Designing a minibinder for a MarR family regulator

The binder covers a mostly helical surface on a MarR family DNA-binding transcriptional regulator from Actinomycetes. Small and nonpolar residues line one target helix, polar side chains lie near its end, and a tryptophan and several arginines sit on neighbouring helices.

Target sequence: MTSEDPGYDSDEVDALVASWSRERPDVDVSSLEIWSRVWRLSQILSGVRAGAYQEHDLAVWEFDVLSALRKLGLPYRASVGQLMRDNHVTSGTMTNRVDRLAERQFVRRRPDPHDRRSVLVELTAAGRERVDGALSSLARAEARMLAGIDEADRRVLQDRLRALLASQDGDE

Starting minibinder, 67 residues: NKLDVYAFFDLKSLLDEAEVDGDEEAARALRREIEALAERNPLIREAWEKGEGSSEYFRSLNEWVDQ

The two are predicted to dock like this:
Amino acid sequence: MTSEDPGYDSDEVDALVASWSRERPDVDVSSLEIWSRVWRLSQILSGVRAGAYQEHDLAVWEFDVLSALRKLGLPYRASVGQLMRDNHVTSGTMTNRVDRLAERQFVRRRPDPHDRRSVLVELTAAGRERVDGALSSLARAEARMLAGIDEADRRVLQDRLRALLASQDGDE
Amino acid sequence: NKLDVYAFFDLKSLLDEAEVDGDEEAARALRREIEALAERNPLIREAWEKGEGSSEYFRSLNEWVDQ
């Protein structure tokens, strides 16, 4: 190892693994090399995403609702139930959030032609423009985070993360 | 440092969520954490105090991080 990797940097996860290897030599903690870094990168990414949305005067919860509509394609409509499931919030919470977005003219309510007791939430042109701008800023910020990893290594990382994610679905 | 900036945006996001949901206790706790970060970084202070309704300060903060 040491003769072929002169001068590589260590980080806080290296220190974490070293500490646990000393304190619990009976436990194989090598998985922390991966999962501790994933955890810390997730926290950093959360801030990077929030910052990208703030450049467009959007809270993260606003982006979450608007993007849920945007990604469905024209006419960018969903029921409150669909939005609740996508955003993982209660009915009362989503109804209130839709109200706040309607006040900003980013969404509007439309009667559901198949159920007159329910409404569809539709993304407006202003909402679409705002979420599209925020997505563009997010994409640039995430690309900058990857700048130190070349294209071939990015593809390997994608494939391994895809496999890891798929394996978790099988444990239901 | 730039980790403080990422933490600020994350706390701001949680605060926005607490405020829209009416969770006043969570909002107060989150504001205290943001104030601690703002005391350590003048750019965070400026974005925190002047950023509402003005994306310019948040954009400037992101540009600083990217240097």

However plausible they seem, the structures and binding effects described here are computed, not measured. Each mutant is built from and compared with the baseline, the best design up to that point, and every edit is to the binder.

1. Problem: What does S55->Y, in helix 4, do to the starting design? Solution: Predicted affinity is far lower. Binder S55 rests against target E55 and hydrogen-bonds to its backbone, whereas the mutant has no reliable bound pose. A tyrosine ring may be too bulky for such a close approach.

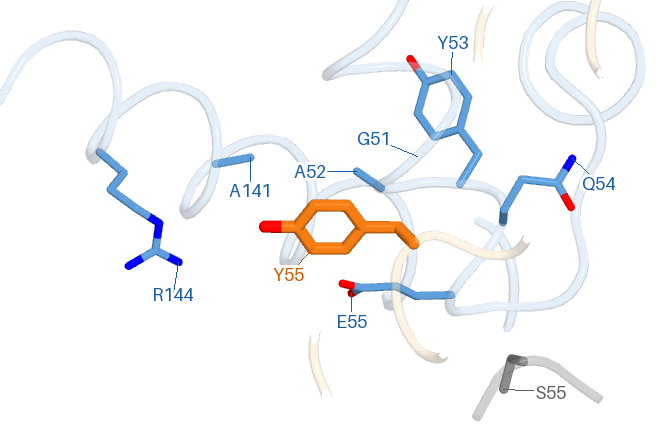
S55->Y is overlaid on the earlier pose near target Q54, E55 and R144, with the old side chain gray, the new one orange and target residues blue. Throughout, dashed lines are the polar contacts of just the one model drawn; the description keeps to bonds found in a majority of the models.

2. Problem: How does K12->I, in helix 1, fare? Solution: The mutant is a far poorer predicted binder. Binder K12 only grazes target Q54, yet with isoleucine the binder cannot be placed with confidence. So slight a contact does not explain the loss.

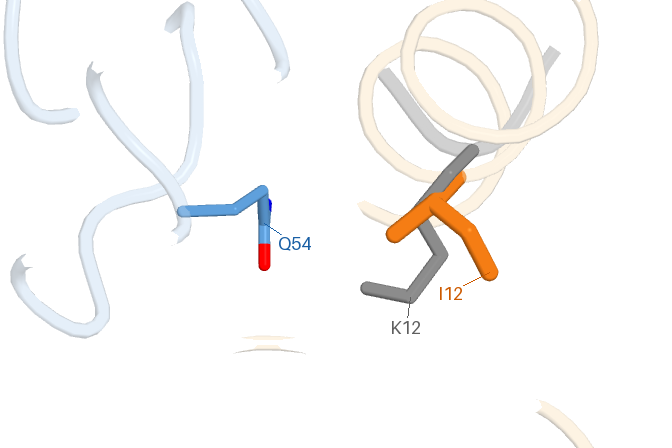
K12->I is laid onto the earlier pose beside target Q54.

3. Problem: What happens when V20->E puts an acid in helix 1? Solution: Predicted affinity is much lower. Binder V20 lies against target W61 and makes a backbone hydrogen bond to target N96, while the mutant finds no convincing pose. Despite the target arginines nearby, this spot seems to prefer a nonpolar side chain.

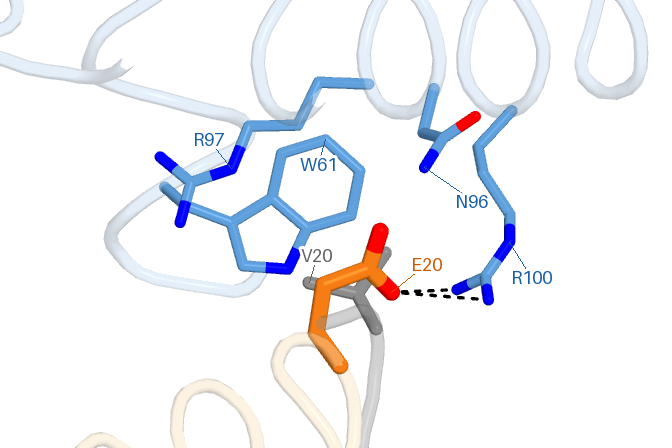
V20->E appears among target W61, N96, R97 and R100.

4. Problem: What follows from removing a helix 1 charge with D21->A? Solution: This is a much poorer predicted binder. Binder D21 forms a salt bridge with target R97. Alanine cannot, and the pose becomes uncertain, which suggests that the charge pair helps position the helix.

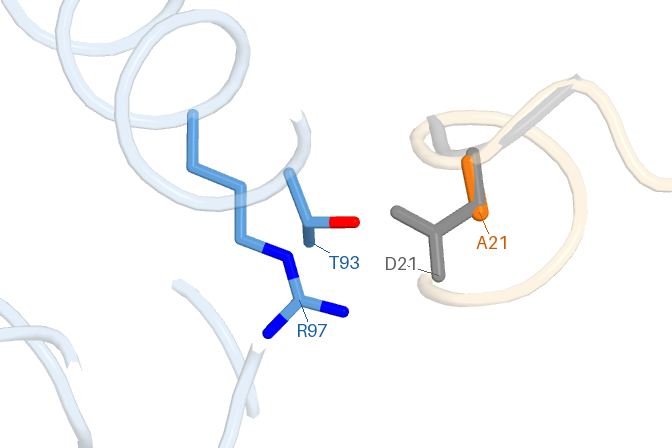
D21->A is overlaid on the earlier pose with target T93 and R97.

5. Problem: How does a smaller nonpolar side chain, V20->A, compare? Solution: Its predicted affinity is far lower. No dependable pose emerges, and alanine probably falls short of target W61, which valine reaches. Together with the glutamate mutant, this suggests that both size and nonpolar character matter here.

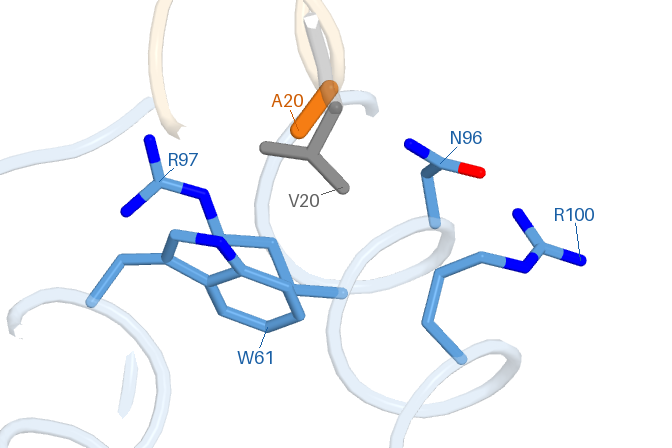
V20->A is laid onto the earlier pose near target W61, N96, R97 and R100.

6. Problem: What do Y6->N and D21->S do together in helix 1? Solution: They give a poorer predicted binder. Binder Y6 originally covers target I44, G47 and V48. The mutant adopts a different pose, in which N6 hydrogen-bonds to target N96 and leans on target R100. Binder S21 makes no lasting contact, so that position's salt bridge to target R97 is gone. Either edit could be responsible.

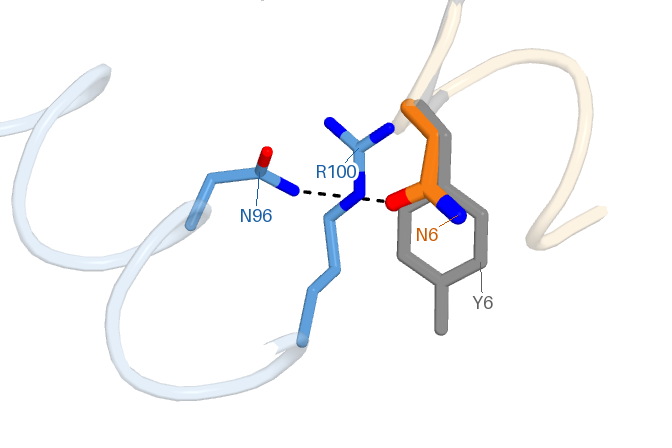
Y6->N is shown with target N96 and R100, with the old binder laid onto the mutant's pose.

7. Problem: What comes of pairing S55->H with F58->N in helix 4? Solution: Predicted affinity is lower. In the baseline, binder S55 meets target E55 and binder F58 lies against target Q54, but the mutant's placement is uncertain. Crowding by histidine and loss of the phenyl ring are both possible causes.

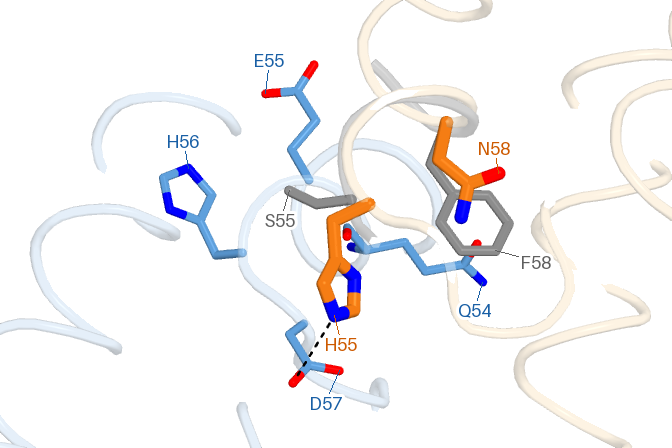
S55->H and F58->N appear beside target Q54, E55, H56 and D57.

8. Problem: What is the effect of adding a hydroxyl with F58->Y? Solution: The mutant is a better predicted binder and becomes the baseline. Both rings rest on target Q54. Tyrosine may suit these polar surroundings better, but it shows no new hydrogen bond to the target, so the contacts leave the gain unexplained.

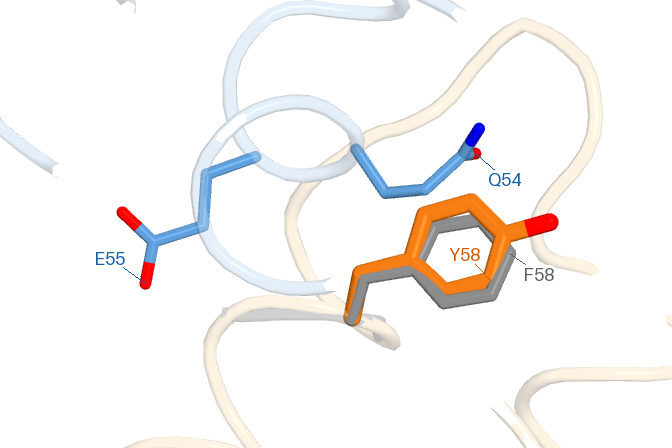
F58->Y is shown with target Q54 and E55.

9. Problem: How does the baseline respond to F9->N in helix 1? Solution: Predicted affinity ends up far lower. Binder F9 spreads across target G47, A50, G51 and Q54, and with asparagine there is no trustworthy pose. Glycine and alanine leave a shallow surface that a broad ring can cover, and a short polar amide probably cannot do the same.

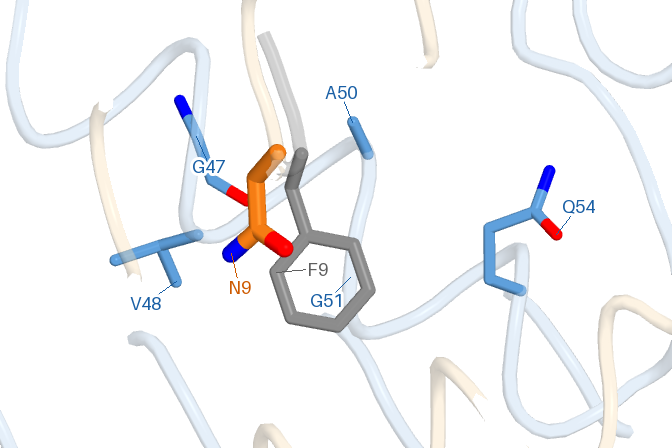
F9->N is overlaid on the earlier pose against target G47, A50, G51 and Q54.

10. Problem: What if Y58->S keeps a hydroxyl but drops the ring? Solution: The result is a poorer predicted binder. Serine still touches target Q54, but other contacts shift. Binder S55 gains contact with target D57 and loses its hydrogen bond to the backbone of target E55, while binder V20 loses contact with target R97. The ring may help seat the whole binder.

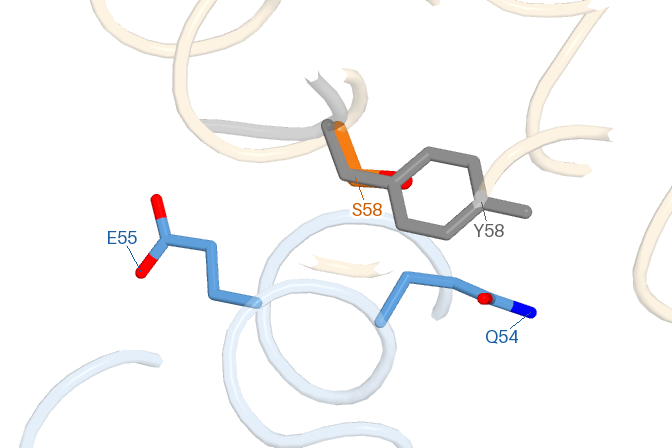
Y58->S appears next to target Q54 and E55.

11. Problem: How does a large aromatic side chain, D21->W, fare in helix 1? Solution: Predicted affinity is much lower. Tryptophan cannot make aspartate's salt bridge to target R97, and no reliable pose is found. Since small and large replacements both do badly, the missing charge is the likely common cause.

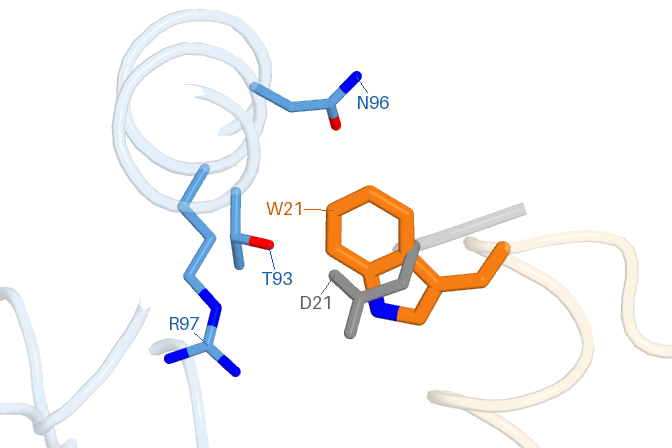
D21->W is shown near target T93, N96 and R97.

12. Problem: What does S55->P do in helix 4? Solution: Predicted affinity is higher, and the edit joins the baseline. Proline stays against target E55 while giving up serine's hydrogen bond to that residue's backbone, so this bond appears dispensable. A compact, rigid residue may steady the local backbone without the bulk of tyrosine or histidine.

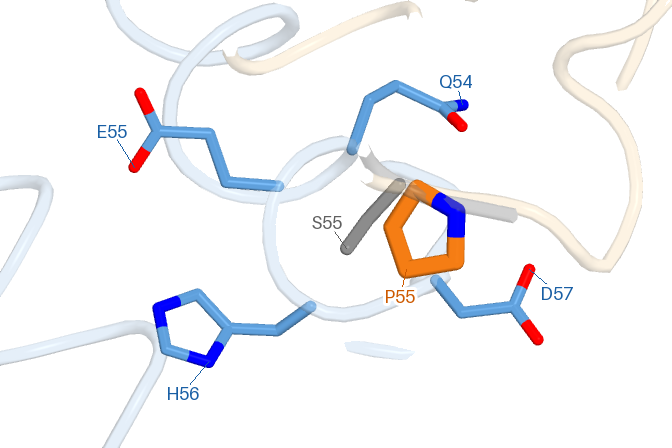
S55->P sits beside target Q54, E55, H56 and D57.

13. Problem: What happens when Y58->D and D66->Y exchange a ring and an acid along helix 4? Solution: The pair makes a far poorer predicted binder. In the baseline, binder Y58 contacts target Q54 and binder D66 forms a salt bridge with target R144. The mutant cannot be confidently placed, and the effects of the two edits cannot be separated.

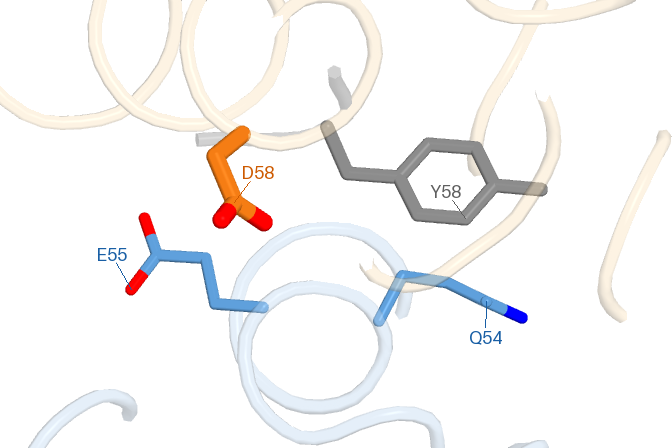
Y58->D is laid onto the earlier pose near target Q54 and E55.

14. Problem: How does L3->F, a larger nonpolar residue in helix 1, compare? Solution: It has far lower predicted affinity. Binder L3 nestles against target I44, but phenylalanine leaves the pose in doubt. Shape seems to matter, as a flat, rigid ring may not fit where branched leucine does.

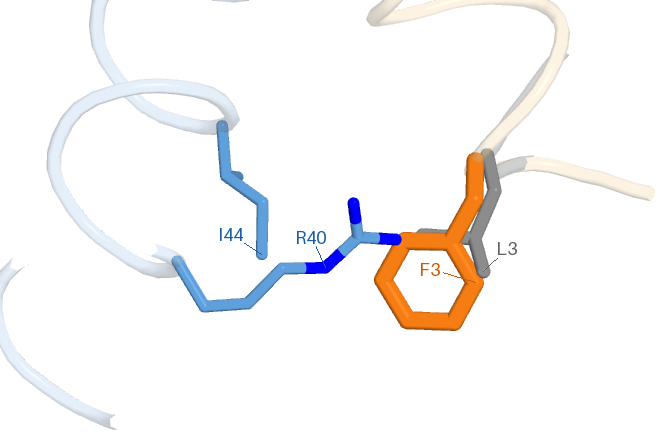
L3->F is shown with target R40 and I44.

15. Problem: What results from D10->T in helix 1 together with E25->R in helix 2? Solution: This is a better predicted binder, and both edits are carried forward. Binder T10 keeps aspartate's hydrogen bond to target S46 and adds one to the backbone of target G47. Binder position 25 has no persistent target contact before or after. The added bond is a plausible cause, but the edits also change the net charge, and neither is tested alone.

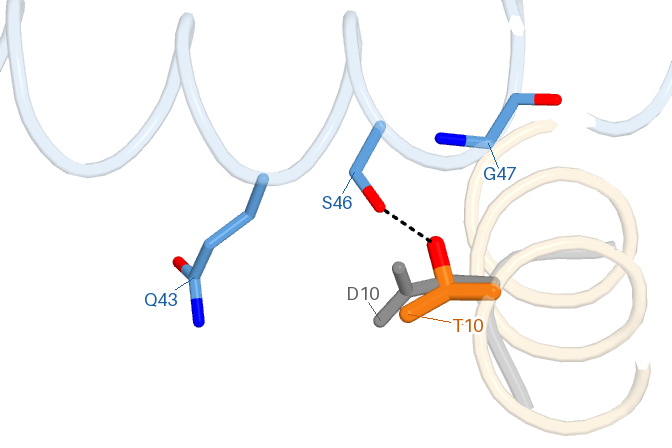
D10->T appears with target Q43, S46 and G47.

16. Problem: What comes of trimming two side chains, with S13->G in helix 1 and V65->A in helix 4? Solution: Predicted affinity is higher, so both edits enter the baseline. Binder S13 presses against target V60, which glycine only brushes, and binder position 65 makes no lasting target contact in either form. The contacts do not account for the gain or show which edit supplies it.

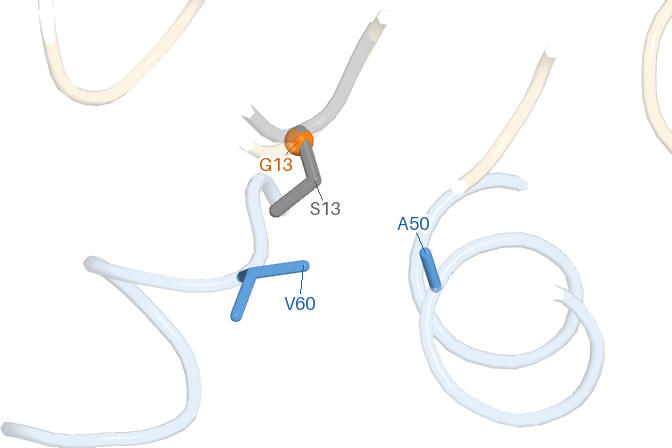
S13->G is shown near target A50 and V60.

17. Problem: How do E17->A in helix 1 and N62->Y in helix 4 fare together? Solution: The mutant is a much poorer predicted binder. Binder position 17 trades a salt bridge with target R97 for contact with target W61. Binder N62 hydrogen-bonds to target E55 and the backbone of target G51, whereas tyrosine bonds to the backbone of target V48 and lies across target V48, G51, A52 and E55. Binder E63 also comes close to the like-charged target E55, binder P55 loses contact with that residue, and binder V20 parts from target R97. The wider contact apparently fails to offset these changes, though neither edit can be singled out.

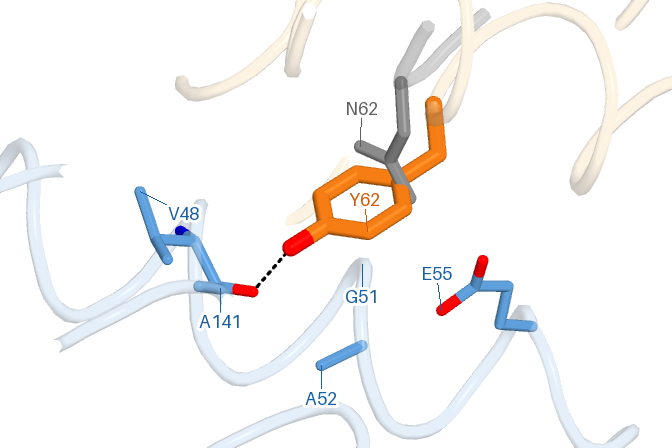
N62->Y appears among target V48, G51, A52, E55 and A141.

18. Problem: What does lengthening an acid with D66->E do in helix 4? Solution: Predicted affinity is about the same, and the baseline keeps D66. Both acids form a salt bridge with target R144, and glutamate also lies against it. The charge seems to count for more than the length.

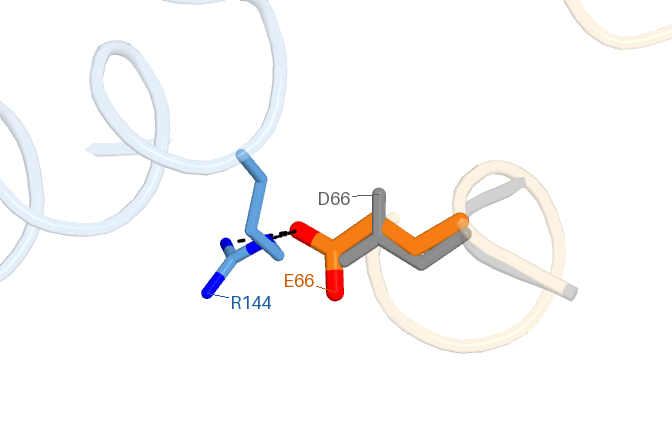
D66->E is shown beside target R144.

19. Problem: What happens when D16->N turns an acid into an amide in helix 1? Solution: Predicted affinity is far lower. Asparagine keeps the contact with target A59 but loses the hydrogen bond to target Q54. The two side chains are similar in shape, but a charged carboxylate is the stronger hydrogen-bond acceptor, which may explain the difference.

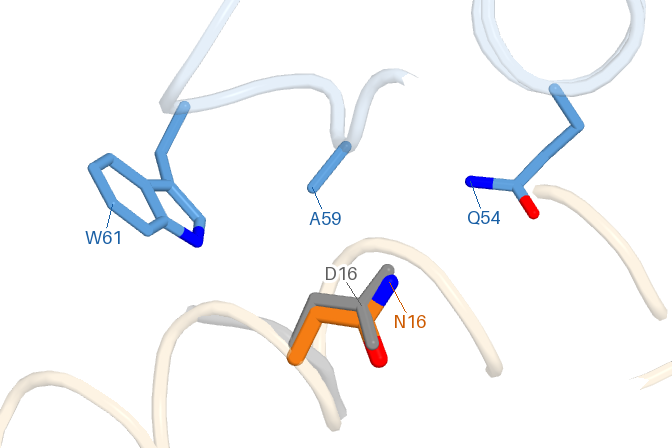
D16->N appears with target Q54, A59 and W61.

The best design overall is mutant 16, which carries D10->T, S13->G, E25->R, S55->P, F58->Y and V65->A. It is a far better predicted binder than the starting design, and its interface is modelled with confidence.

Final sequence: NKLDVYAFFTLKGLLDEAEVDGDERAARALRREIEALAERNPLIREAWEKGEGSPEYYRSLNEWADQ

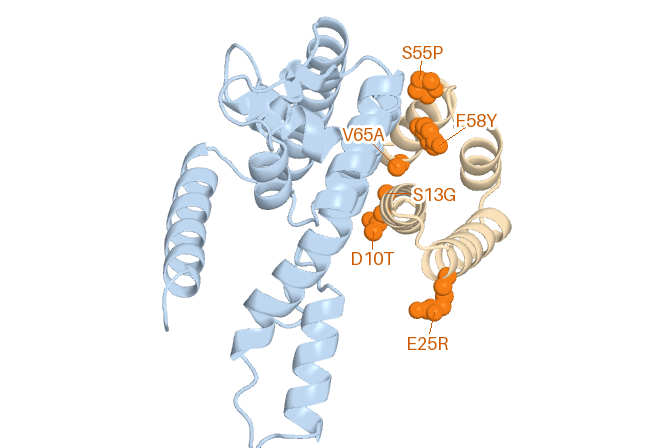
The whole final complex shows the target in pale blue and the binder in pale orange, with side chains that differ from the start as orange spheres.

Against this target, the predictions favor an interface carried by binder helices 1 and 4. On helix 1, they favor leucine at position 3 against target I44, aromatic rings at 6 and 9 over the target stretch from I44 to Q54, and valine at 20 against target W61. Acids are preferred at binder position 16, for a hydrogen bond to target Q54, and at 21 and probably 17, for salt bridges to target R97. Threonine at 10, bonded to target S46 and G47, and glycine at 13 also appear favorable, although the evidence for binder positions 6, 10, 13 and 17 comes only from paired edits.

On helix 4, the predictions favor proline at 55 against target E55, tyrosine at 58 against target Q54, and either acid at 66 facing target R144. The best design also retains N62, with its hydrogen bonds to target G51 and E55. The predictions argue against neutralizing the binder's interface acids, replacing its contact rings with small polar residues, placing bulky aromatics at 3 or 55, and shrinking or charging position 20. They also disfavor isoleucine in place of binder K12, even though that lysine hardly meets the target.